Redesigning a nanobody against a HigA antidote protein

A histidine on one of the target's helices stood out at this site, ringed by nanobody side chains in the starting model. The target was a HigA family addiction module antidote protein from Chlamydiota. All structures and outcomes here were computed, and none came from an assay.

Target: MMVRKRKPTHPGIILEEHYIKPLKITKSFLADSVGISRNTLYKILKKESRITAEVAIRLAKALRTTPELWLNLQQQYDVWEAEHNKEIHSENIRPIVPLAAISYR

Starting nanobody: QVQLQESGGGLVQPGGSLRLSCAASGSTISDNVVGWYRQAPGKQREPVAISLENGSPHYAEPVKGRFTISRDNAQNKVYLQMNSLKPEDTAVYYCWLHLSDTGKSSWGQGTQVTVSS

Backbone model:
């Protein structure tokens, strides 16, 4: 995996800029179509809420994508956030799976 | 300013193949989301393929298994390999680039793909 230097794009941004706007659908229509509240949708679009597996399935059905699109966007964002959050305290974890020995021979 | 220029469209028979190319200038495609839309006459634009910042490809249901999105970061180009083309694939195909650092998106001018009769 390549280490990213900047925050990846939140799935809410892709949903708005590359699905909602180009398809010319309203946010109200999308929320109704996928069975979530308009408030929930707005939070996703504002990067204030994550896309869950259930929401990803519903978005995929409505937009004829895969659930994996939304989940991979969310995962990429979540991993970056976790790696850049010192409160996770992951820097002190040592590997317990041995690396293959490399010898100068 | 970011500019995107598609090429590679044309007339092809059902079952044929085309490779679309999208040249980006004014910004890099590296570490950004890129994708393809299409728009058939009288229809709304529909997503076709998307490549995430990490290179993970995703496809719309109608093209899955037939189309492949790829990148050449060194040449700053995005490609769409289209195999097993069908008449319903007839459309203008647009590439797009979303800049994760600015939150702004750019679209190209489009290239026409016509699958026979």
């Amino acid at each position: 995996m390549m280490v990213r230097k900047r925050k990846p794009t939140h799935p809410g941004i892709i949903l708005e800029e590359h699905y909602i706007k180009p398809l010319k659908i309203t946010k109200s229509f999308l929320a109704d179509s996928v069975g979530i509240s308009r408030n929930t949708l707005y939070k996703i679009l504002k990067k204030e809420s994550r896309i869950t597996a259930e929401v990803a399935i519903r978005l995929a059905k409505a937009l004829r994508t895969t659930p994996e699109l939304w989940l991979n966007l969310q995962q990429q964002y979540d991993v970056w956030e976790a790696e850049h959050n010192k409160e996770i305290h992951s820097e002190n974890i040592r590997p317990i799976v041995p690396l293959a020995a490399i010898s100068y021979r | 300013q970011v500019q995107l220029q598609e090429s590679g469209g044309g007339l092809v028979q059902p079952g044929g193949s085309l490779r679309l190319s999208c040249a980006a200038s004014g910004s890099t495609i590296s570490d950004n989301v890129v994708g393809w839309y299409r728009q058939a006459p009288g229809k709304q634009r529909e997503p076709v393929a998307i490549s995430l910042e990490n290179g993970s490809p995703h496809y719309a249901e109608p093209v899955k298994g037939r189309f492949t999105i790829s990148r050449d970061n060194a040449q700053n180009k995005v490609y769409l390999q289209m195999n097993s083309l069908k008449p319903e694939d007839t459309a203008v195909y647009y590439c797009w680039l979303h800049l994760s650092d600015t939150g702004k998106s750019s679209w190209g001018q489009g290239t026409q793909v016509t699958v026979s009769s």

Numbering runs sequentially along each chain, without an antibody scheme. The histidine, target His18, met the binder's Tyr37, Trp96, His98, Ser105 and Trp107. CDR2 lay against target Leu69, Asn72, Leu73 and Gln76, while CDR1 and CDR3 approached the basic N-terminal segment. The starting design served as the first lead.

1. Within the binder, L52I with S100T sharply decreased predicted affinity. In CDR2, Leu52 had packed against target Asn72 and Leu73, while Ser100 in CDR3 grazed target Arg6, Lys7 and Thr9. Both replacements introduced beta branching, which may have fitted poorly, but no reliable pose emerged to test that idea.

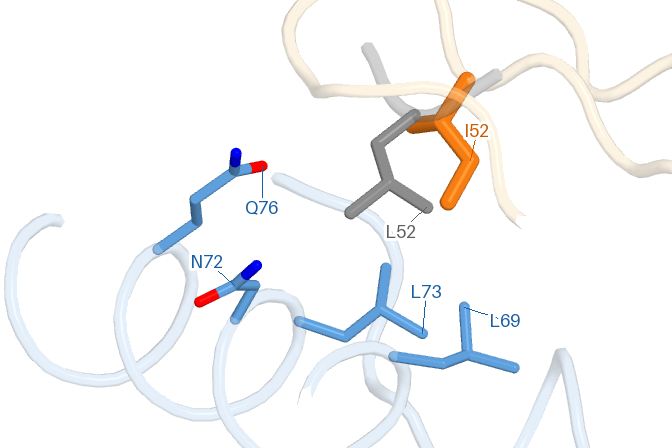
L52I beside target Leu69, Asn72, Leu73 and Gln76, with the old side chain gray, the new one orange and the target's residues blue. Only one of the repeated predictions is pictured each time, with dashes for its possible hydrogen bonds; the description keeps to bonds found in a majority of the models.

2. Honestly, the N54R and W96Y mutant looked like a long step backward in the prediction. Binder Asn54 had hydrogen-bonded to target Gln76, and Trp96 had lain against target His18. A longer, charged side chain or a smaller ring could have disturbed these contacts, though the model settled on no convincing arrangement.

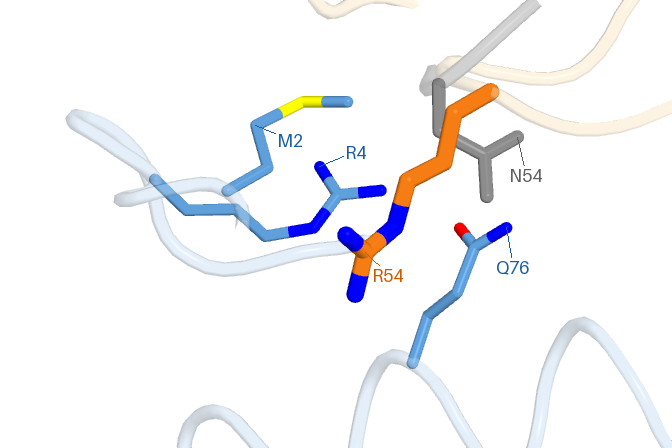
N54R with target Met2, Arg4 and Gln76.

3. The outcome of I50H with L52M was a large predicted loss of binding. In CDR2, Ile50 had rested on target Leu69, beside Leu52 on target Leu73. A polar ring and a flexible chain may have suited these leucines less well, but the variant could not be placed with confidence.

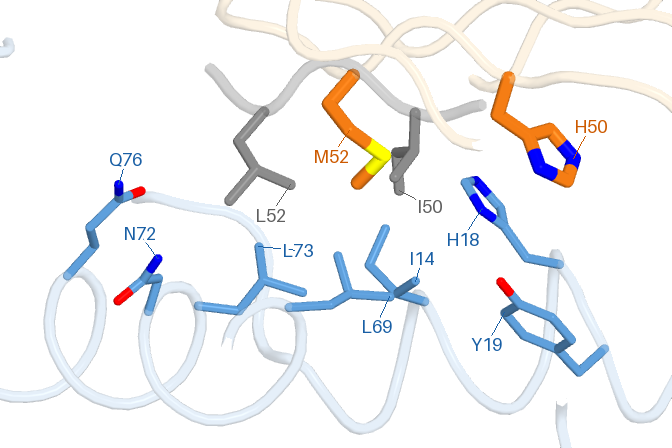
I50H and L52M with target Tyr19, Leu69, Asn72 and Leu73.

4. As a result of S100M and D101E, much predicted affinity was lost. Binder Ser100 had skimmed the N-terminal segment, and Asp101 had leaned on target Arg6. The charge was preserved, so the added length may have been the trouble, although there was no dependable complex to inspect.

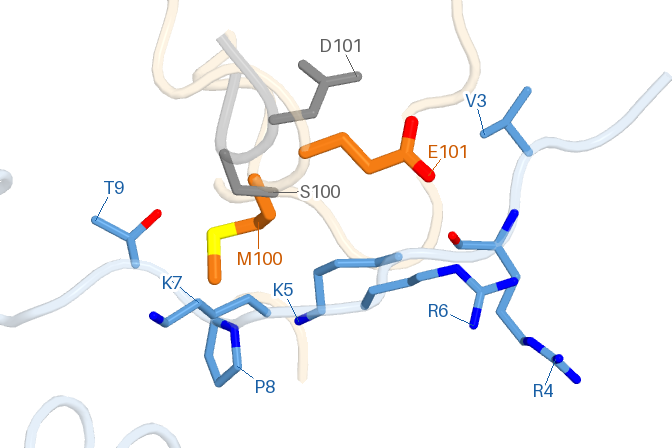
S100M and D101E along the target segment from Val3 to Thr9.

5. With the current lead as the baseline, D31F with L52Y lowered predicted affinity steeply. Asp31 in CDR1 had only brushed target Arg4, while Leu52 sat against the helix bearing target Leu73. The pair removed an acid near basic residues and added bulky rings. Either might have hurt, and the pose was too uncertain to tell.

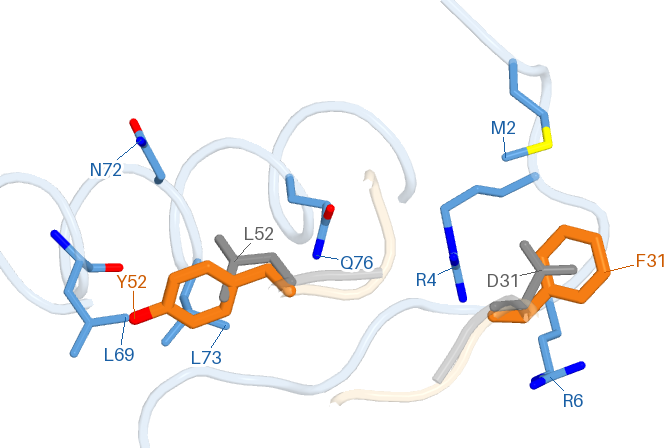
D31F and L52Y, laid onto the earlier design's pose, with target Arg4, Arg6, Asn72 and Leu73.

6. Judged against the current lead, D31E with G103D conferred improved predicted binding. Where binder Asp31 had scarcely reached target Arg4, the longer Glu31 formed a salt bridge and a backbone hydrogen bond. In CDR3, Gly103 had made no lasting contact, whereas Asp103 packed on target Ile13 and paired with target Lys47. Both acids found positive partners, plausibly explaining the gain, and both were carried forward.

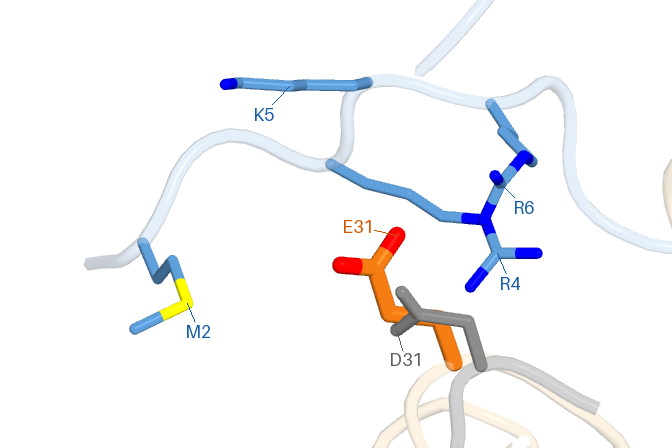
D31E with target Met2, Arg4, Lys5 and Arg6.

7. Within the binder, S27D with E53R increased predicted affinity. Previously idle, position 27 in CDR1 now formed a salt bridge to target Arg6. In CDR2, Arg53 gave up the hydrogen bonds from Glu53 to target Thr9 and Gln76 and bonded to the backbone of target Arg6, despite lying near the like charge of target Arg4. Binder Glu31 shifted toward Arg6 as well, and binder Ser30 gained a backbone bond to Arg4. A better grip on this segment perhaps outweighed the repulsion, and the variant became the current lead.

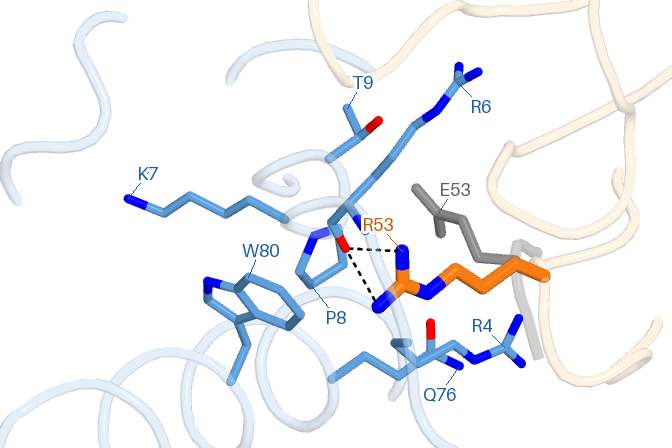
E53R with target Arg4, Arg6, Pro8, Thr9 and Gln76.

8. The S30Y and L99F mutant looked like a wash in the prediction. Binder Tyr30 kept the backbone bond to target Arg4 and added packing on it and on target Met2. In CDR3, Phe99 lost the faint contact that Leu99 had with target Arg6. Extra contact with a probably flexible terminus may have been worth little, and neither replacement was kept.

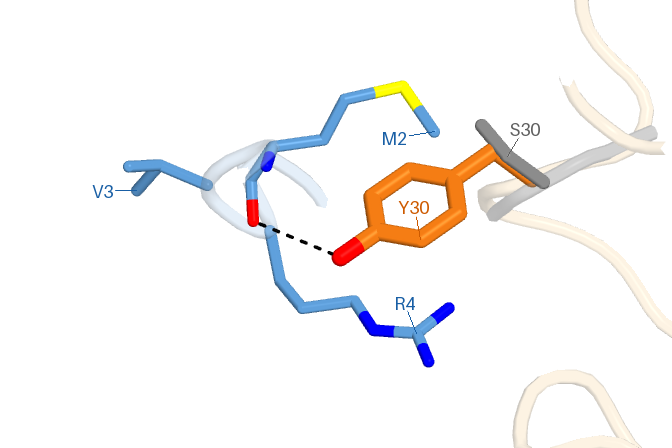
S30Y with target Met2, Val3 and Arg4.

9. The outcome of L52H with Y59K was a heavy loss of predicted binding. Binder His52 still packed on target Asn72 and Leu73, but hydrogen-bonded to target Gln76 where leucine had packed, and binder Asn54 lost its own bond to that glutamine. Lys59 in CDR2, like the tyrosine, hardly met target Arg64. Polarity at 52 or a positive charge near Arg64 could have been responsible.

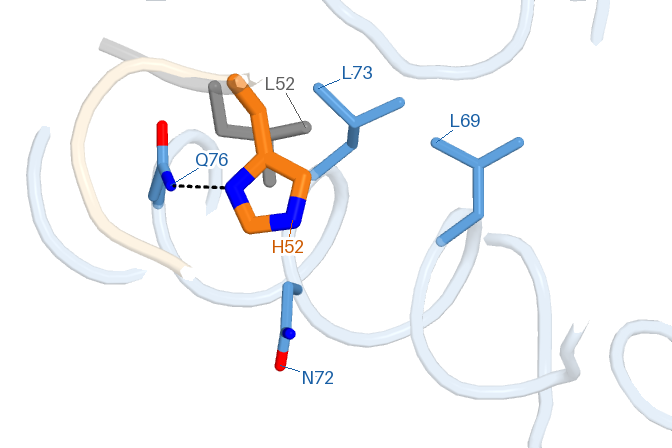
L52H with target Leu69, Asn72, Leu73 and Gln76.

10. As a result of T28H and S100G, predicted affinity fell a long way. His28 in CDR1 remained as marginal to target Arg6 as threonine had been. In the current lead, binder Ser100 bonded to the backbone of target Lys7 and packed on target Pro8 and Thr9, all of which glycine merely grazed. Some CDR2 packing disappeared too, suggesting that the serine helped seat the binder.

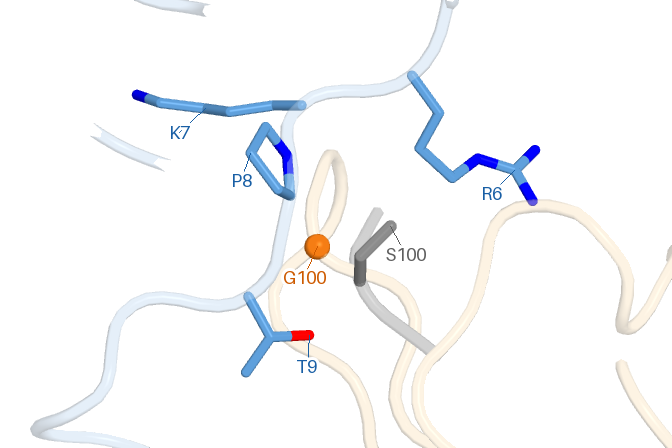
S100G with target Arg6, Lys7, Pro8 and Thr9.

11. With the current lead as the baseline, D103H and S105N lowered predicted affinity. Binder His103 lost the aspartate's salt bridge to target Lys47 and most of its contact with target Ile13. Further along CDR3, Asn105 bonded to target Glu17, whereas serine had bonded to target His18. The new bond apparently did not make up for those surrendered.

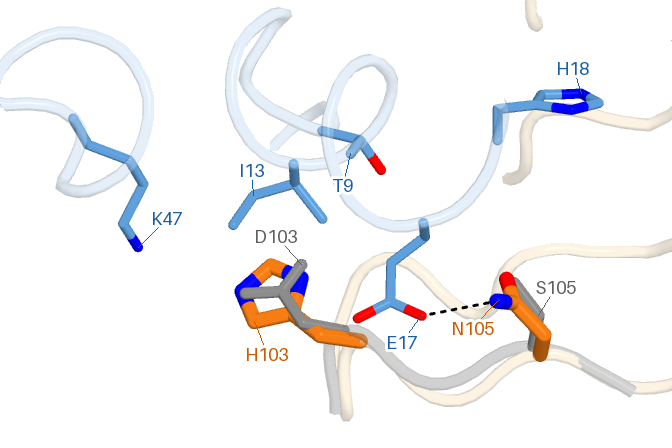
D103H and S105N with target Ile13, Glu17, His18 and Lys47.

12. Judged against the current lead, R53M with H98Y conferred greatly diminished predicted binding. Binder Met53 removed the repulsion with target Arg4 and packed broadly, but lost the arginine's hydrogen bonds to the N-terminal segment. In CDR3, Tyr98 extended the histidine's contact with target Thr9 to Ile13 and Glu17. Binder Ile50 moved from target Tyr19 and Leu69 to His18, so the extra packing may have come at the price of a shifted fit.

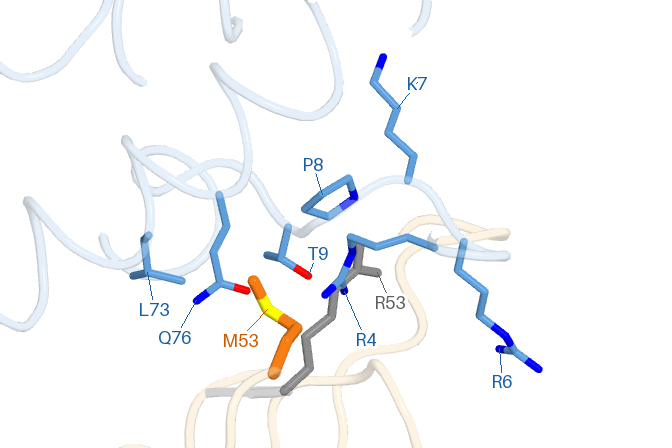
R53M with target Arg4, Arg6, Pro8, Leu73 and Gln76.

13. Within the binder, W96Q with S100W markedly decreased predicted affinity. The pair removed the ring that covered target His18 and put a very large one where serine had fitted against target Lys7, Pro8 and Thr9. Lost packing and crowding were both plausible, but no trustworthy pose resulted.

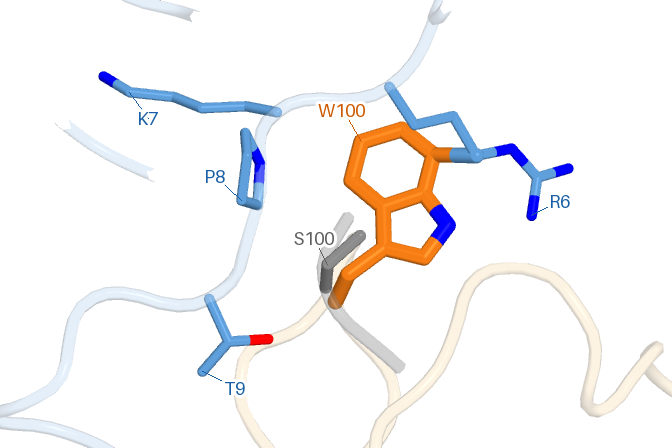
S100W with target Arg6, Lys7, Pro8 and Thr9.

14. The N32H and D101S mutant looked like a step backward in the modelling. His32 in CDR1 packed and hydrogen-bonded with target Arg6, which asparagine had only skimmed. Binder Ser101, however, lost the aspartate's packing and salt bridge with that arginine. A neutral partner seemed a poor exchange for a charged one.

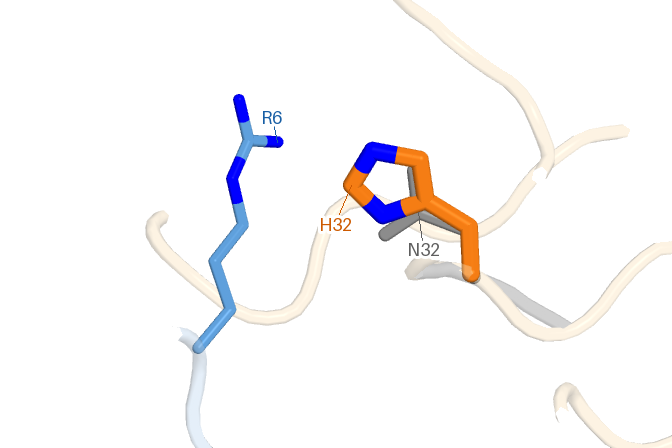
N32H with target Arg6.

15. The outcome of D27S with E31D, both returns to starting residues, was a predicted loss of binding. Binder Ser27 gave up the salt bridge to target Arg6. Binder Asp31 paired with target Arg4 and still packed on Arg6, but lost the glutamate's bond to its backbone. This again suggested that engaging Arg6 mattered.

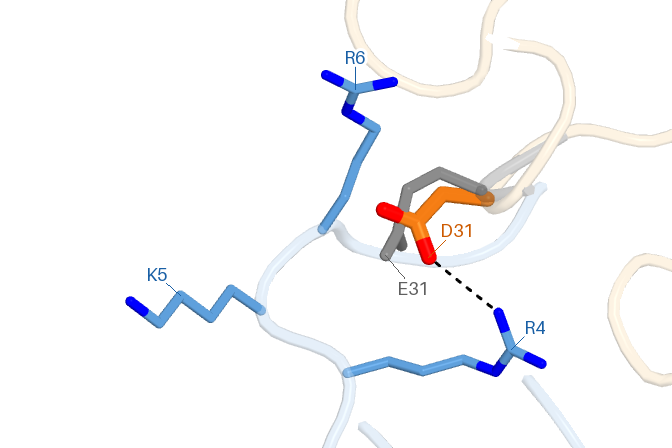
E31D with target Arg4, Lys5 and Arg6.

16. As a result of E31D and R53D, predicted affinity was lost. Binder Asp53 turned repulsion into a salt bridge with target Arg4 and bonded to target Thr9 and Gln76, while binder Asp31 bonded to Arg4 and the backbone of target Lys5. Neither retained its predecessor's bond to the backbone of target Arg6, which may have counted for more than matching charges.

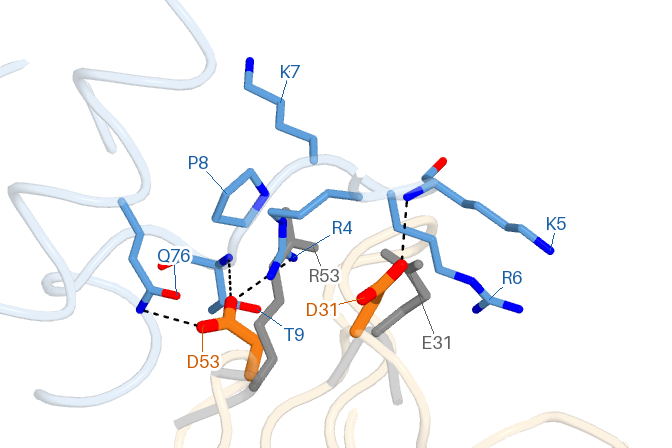
E31D and R53D with target Arg4, Lys5, Arg6, Thr9 and Gln76.

17. With the current lead as the baseline, N54D and H58V lowered predicted affinity severely. In CDR2, Asn54 had bonded to target Gln76, while His58 packed on target Glu68 and Leu69 and bonded to the latter's backbone. Neither new side chain could normally donate a hydrogen bond, but without a credible pose this explanation remained a guess.

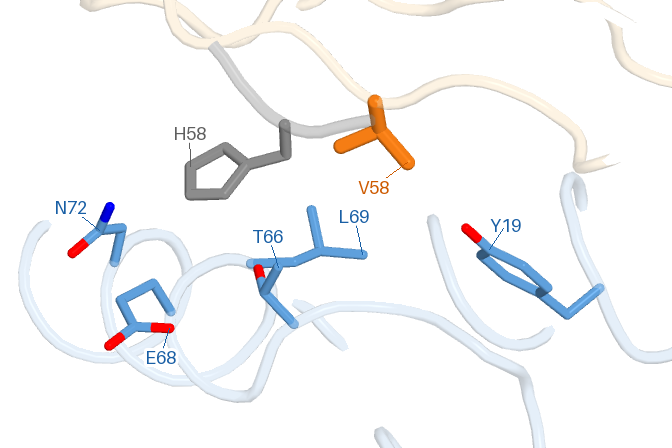
H58V with target Tyr19, Thr66, Glu68, Leu69 and Asn72.

18. Judged against the current lead, V33T with L52D conferred much weaker predicted binding. In CDR1, Thr33 exchanged the valine's packing on target Ile14 for a bond to target Thr9. Binder Asp52 bonded to target Gln76 but abandoned the leucine's packing on target Asn72 and Leu73. Polar groups were probably poor substitutes against these hydrophobic side chains.

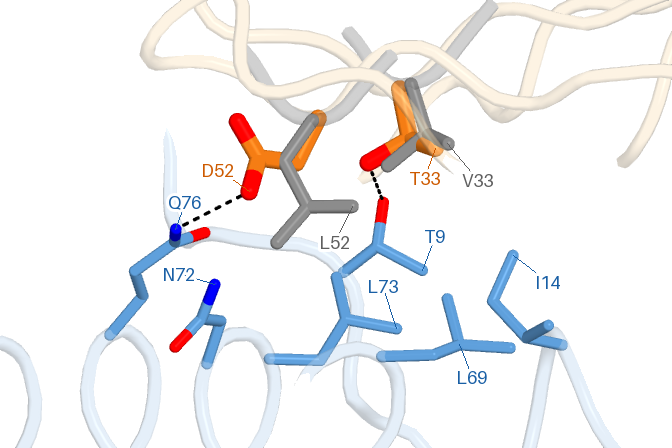
V33T and L52D with target Thr9, Ile14, Leu73 and Gln76.

The best design was the one from trial 7, carrying S27D, D31E, E53R and G103D. It was predicted to bind far better than the start, with moderate confidence in its modelled interface.

Final nanobody: QVQLQESGGGLVQPGGSLRLSCAASGDTISENVVGWYRQAPGKQREPVAISLRNGSPHYAEPVKGRFTISRDNAQNKVYLQMNSLKPEDTAVYYCWLHLSDTDKSSWGQGTQVTVSS

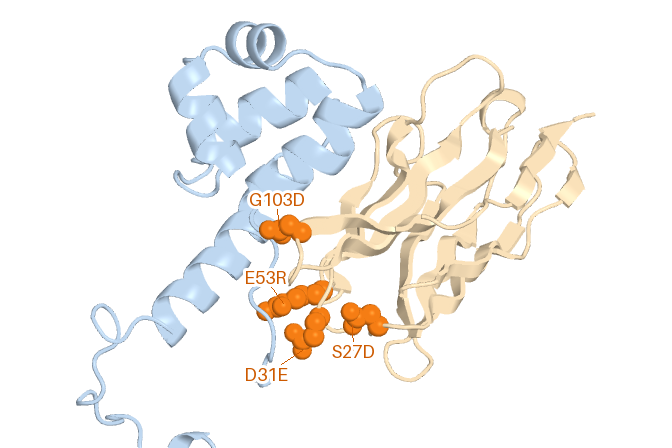
The final complex, with the target pale blue, the binder pale orange and the side chains that differ from the start as orange spheres.

Because replacements came in pairs, no single residue could take the credit. Overall, the predictions favored binder acids facing the target's basic residues: Asp27 and Asp101 for Arg6, and Asp103 for Lys47. They also favored side chains able to reach the backbone of the target's N-terminal segment, as Glu31, Arg53 and the small Ser100 did.

Over the helices, the predictions favored keeping the binder's hydrophobic Val33, Ile50 and Leu52, its hydrogen-bonding Asn54 and His58, and Trp96 and Ser105 at target His18. Framework Tyr37 also held His18, and Glu61 paired with target Arg64, though neither was varied. The changes to avoid, on these predictions, were removing the acids, trading hydrophobic packing for polar bonds, and replacing Leu52 or Ser100, since every variant that altered either fared far worse.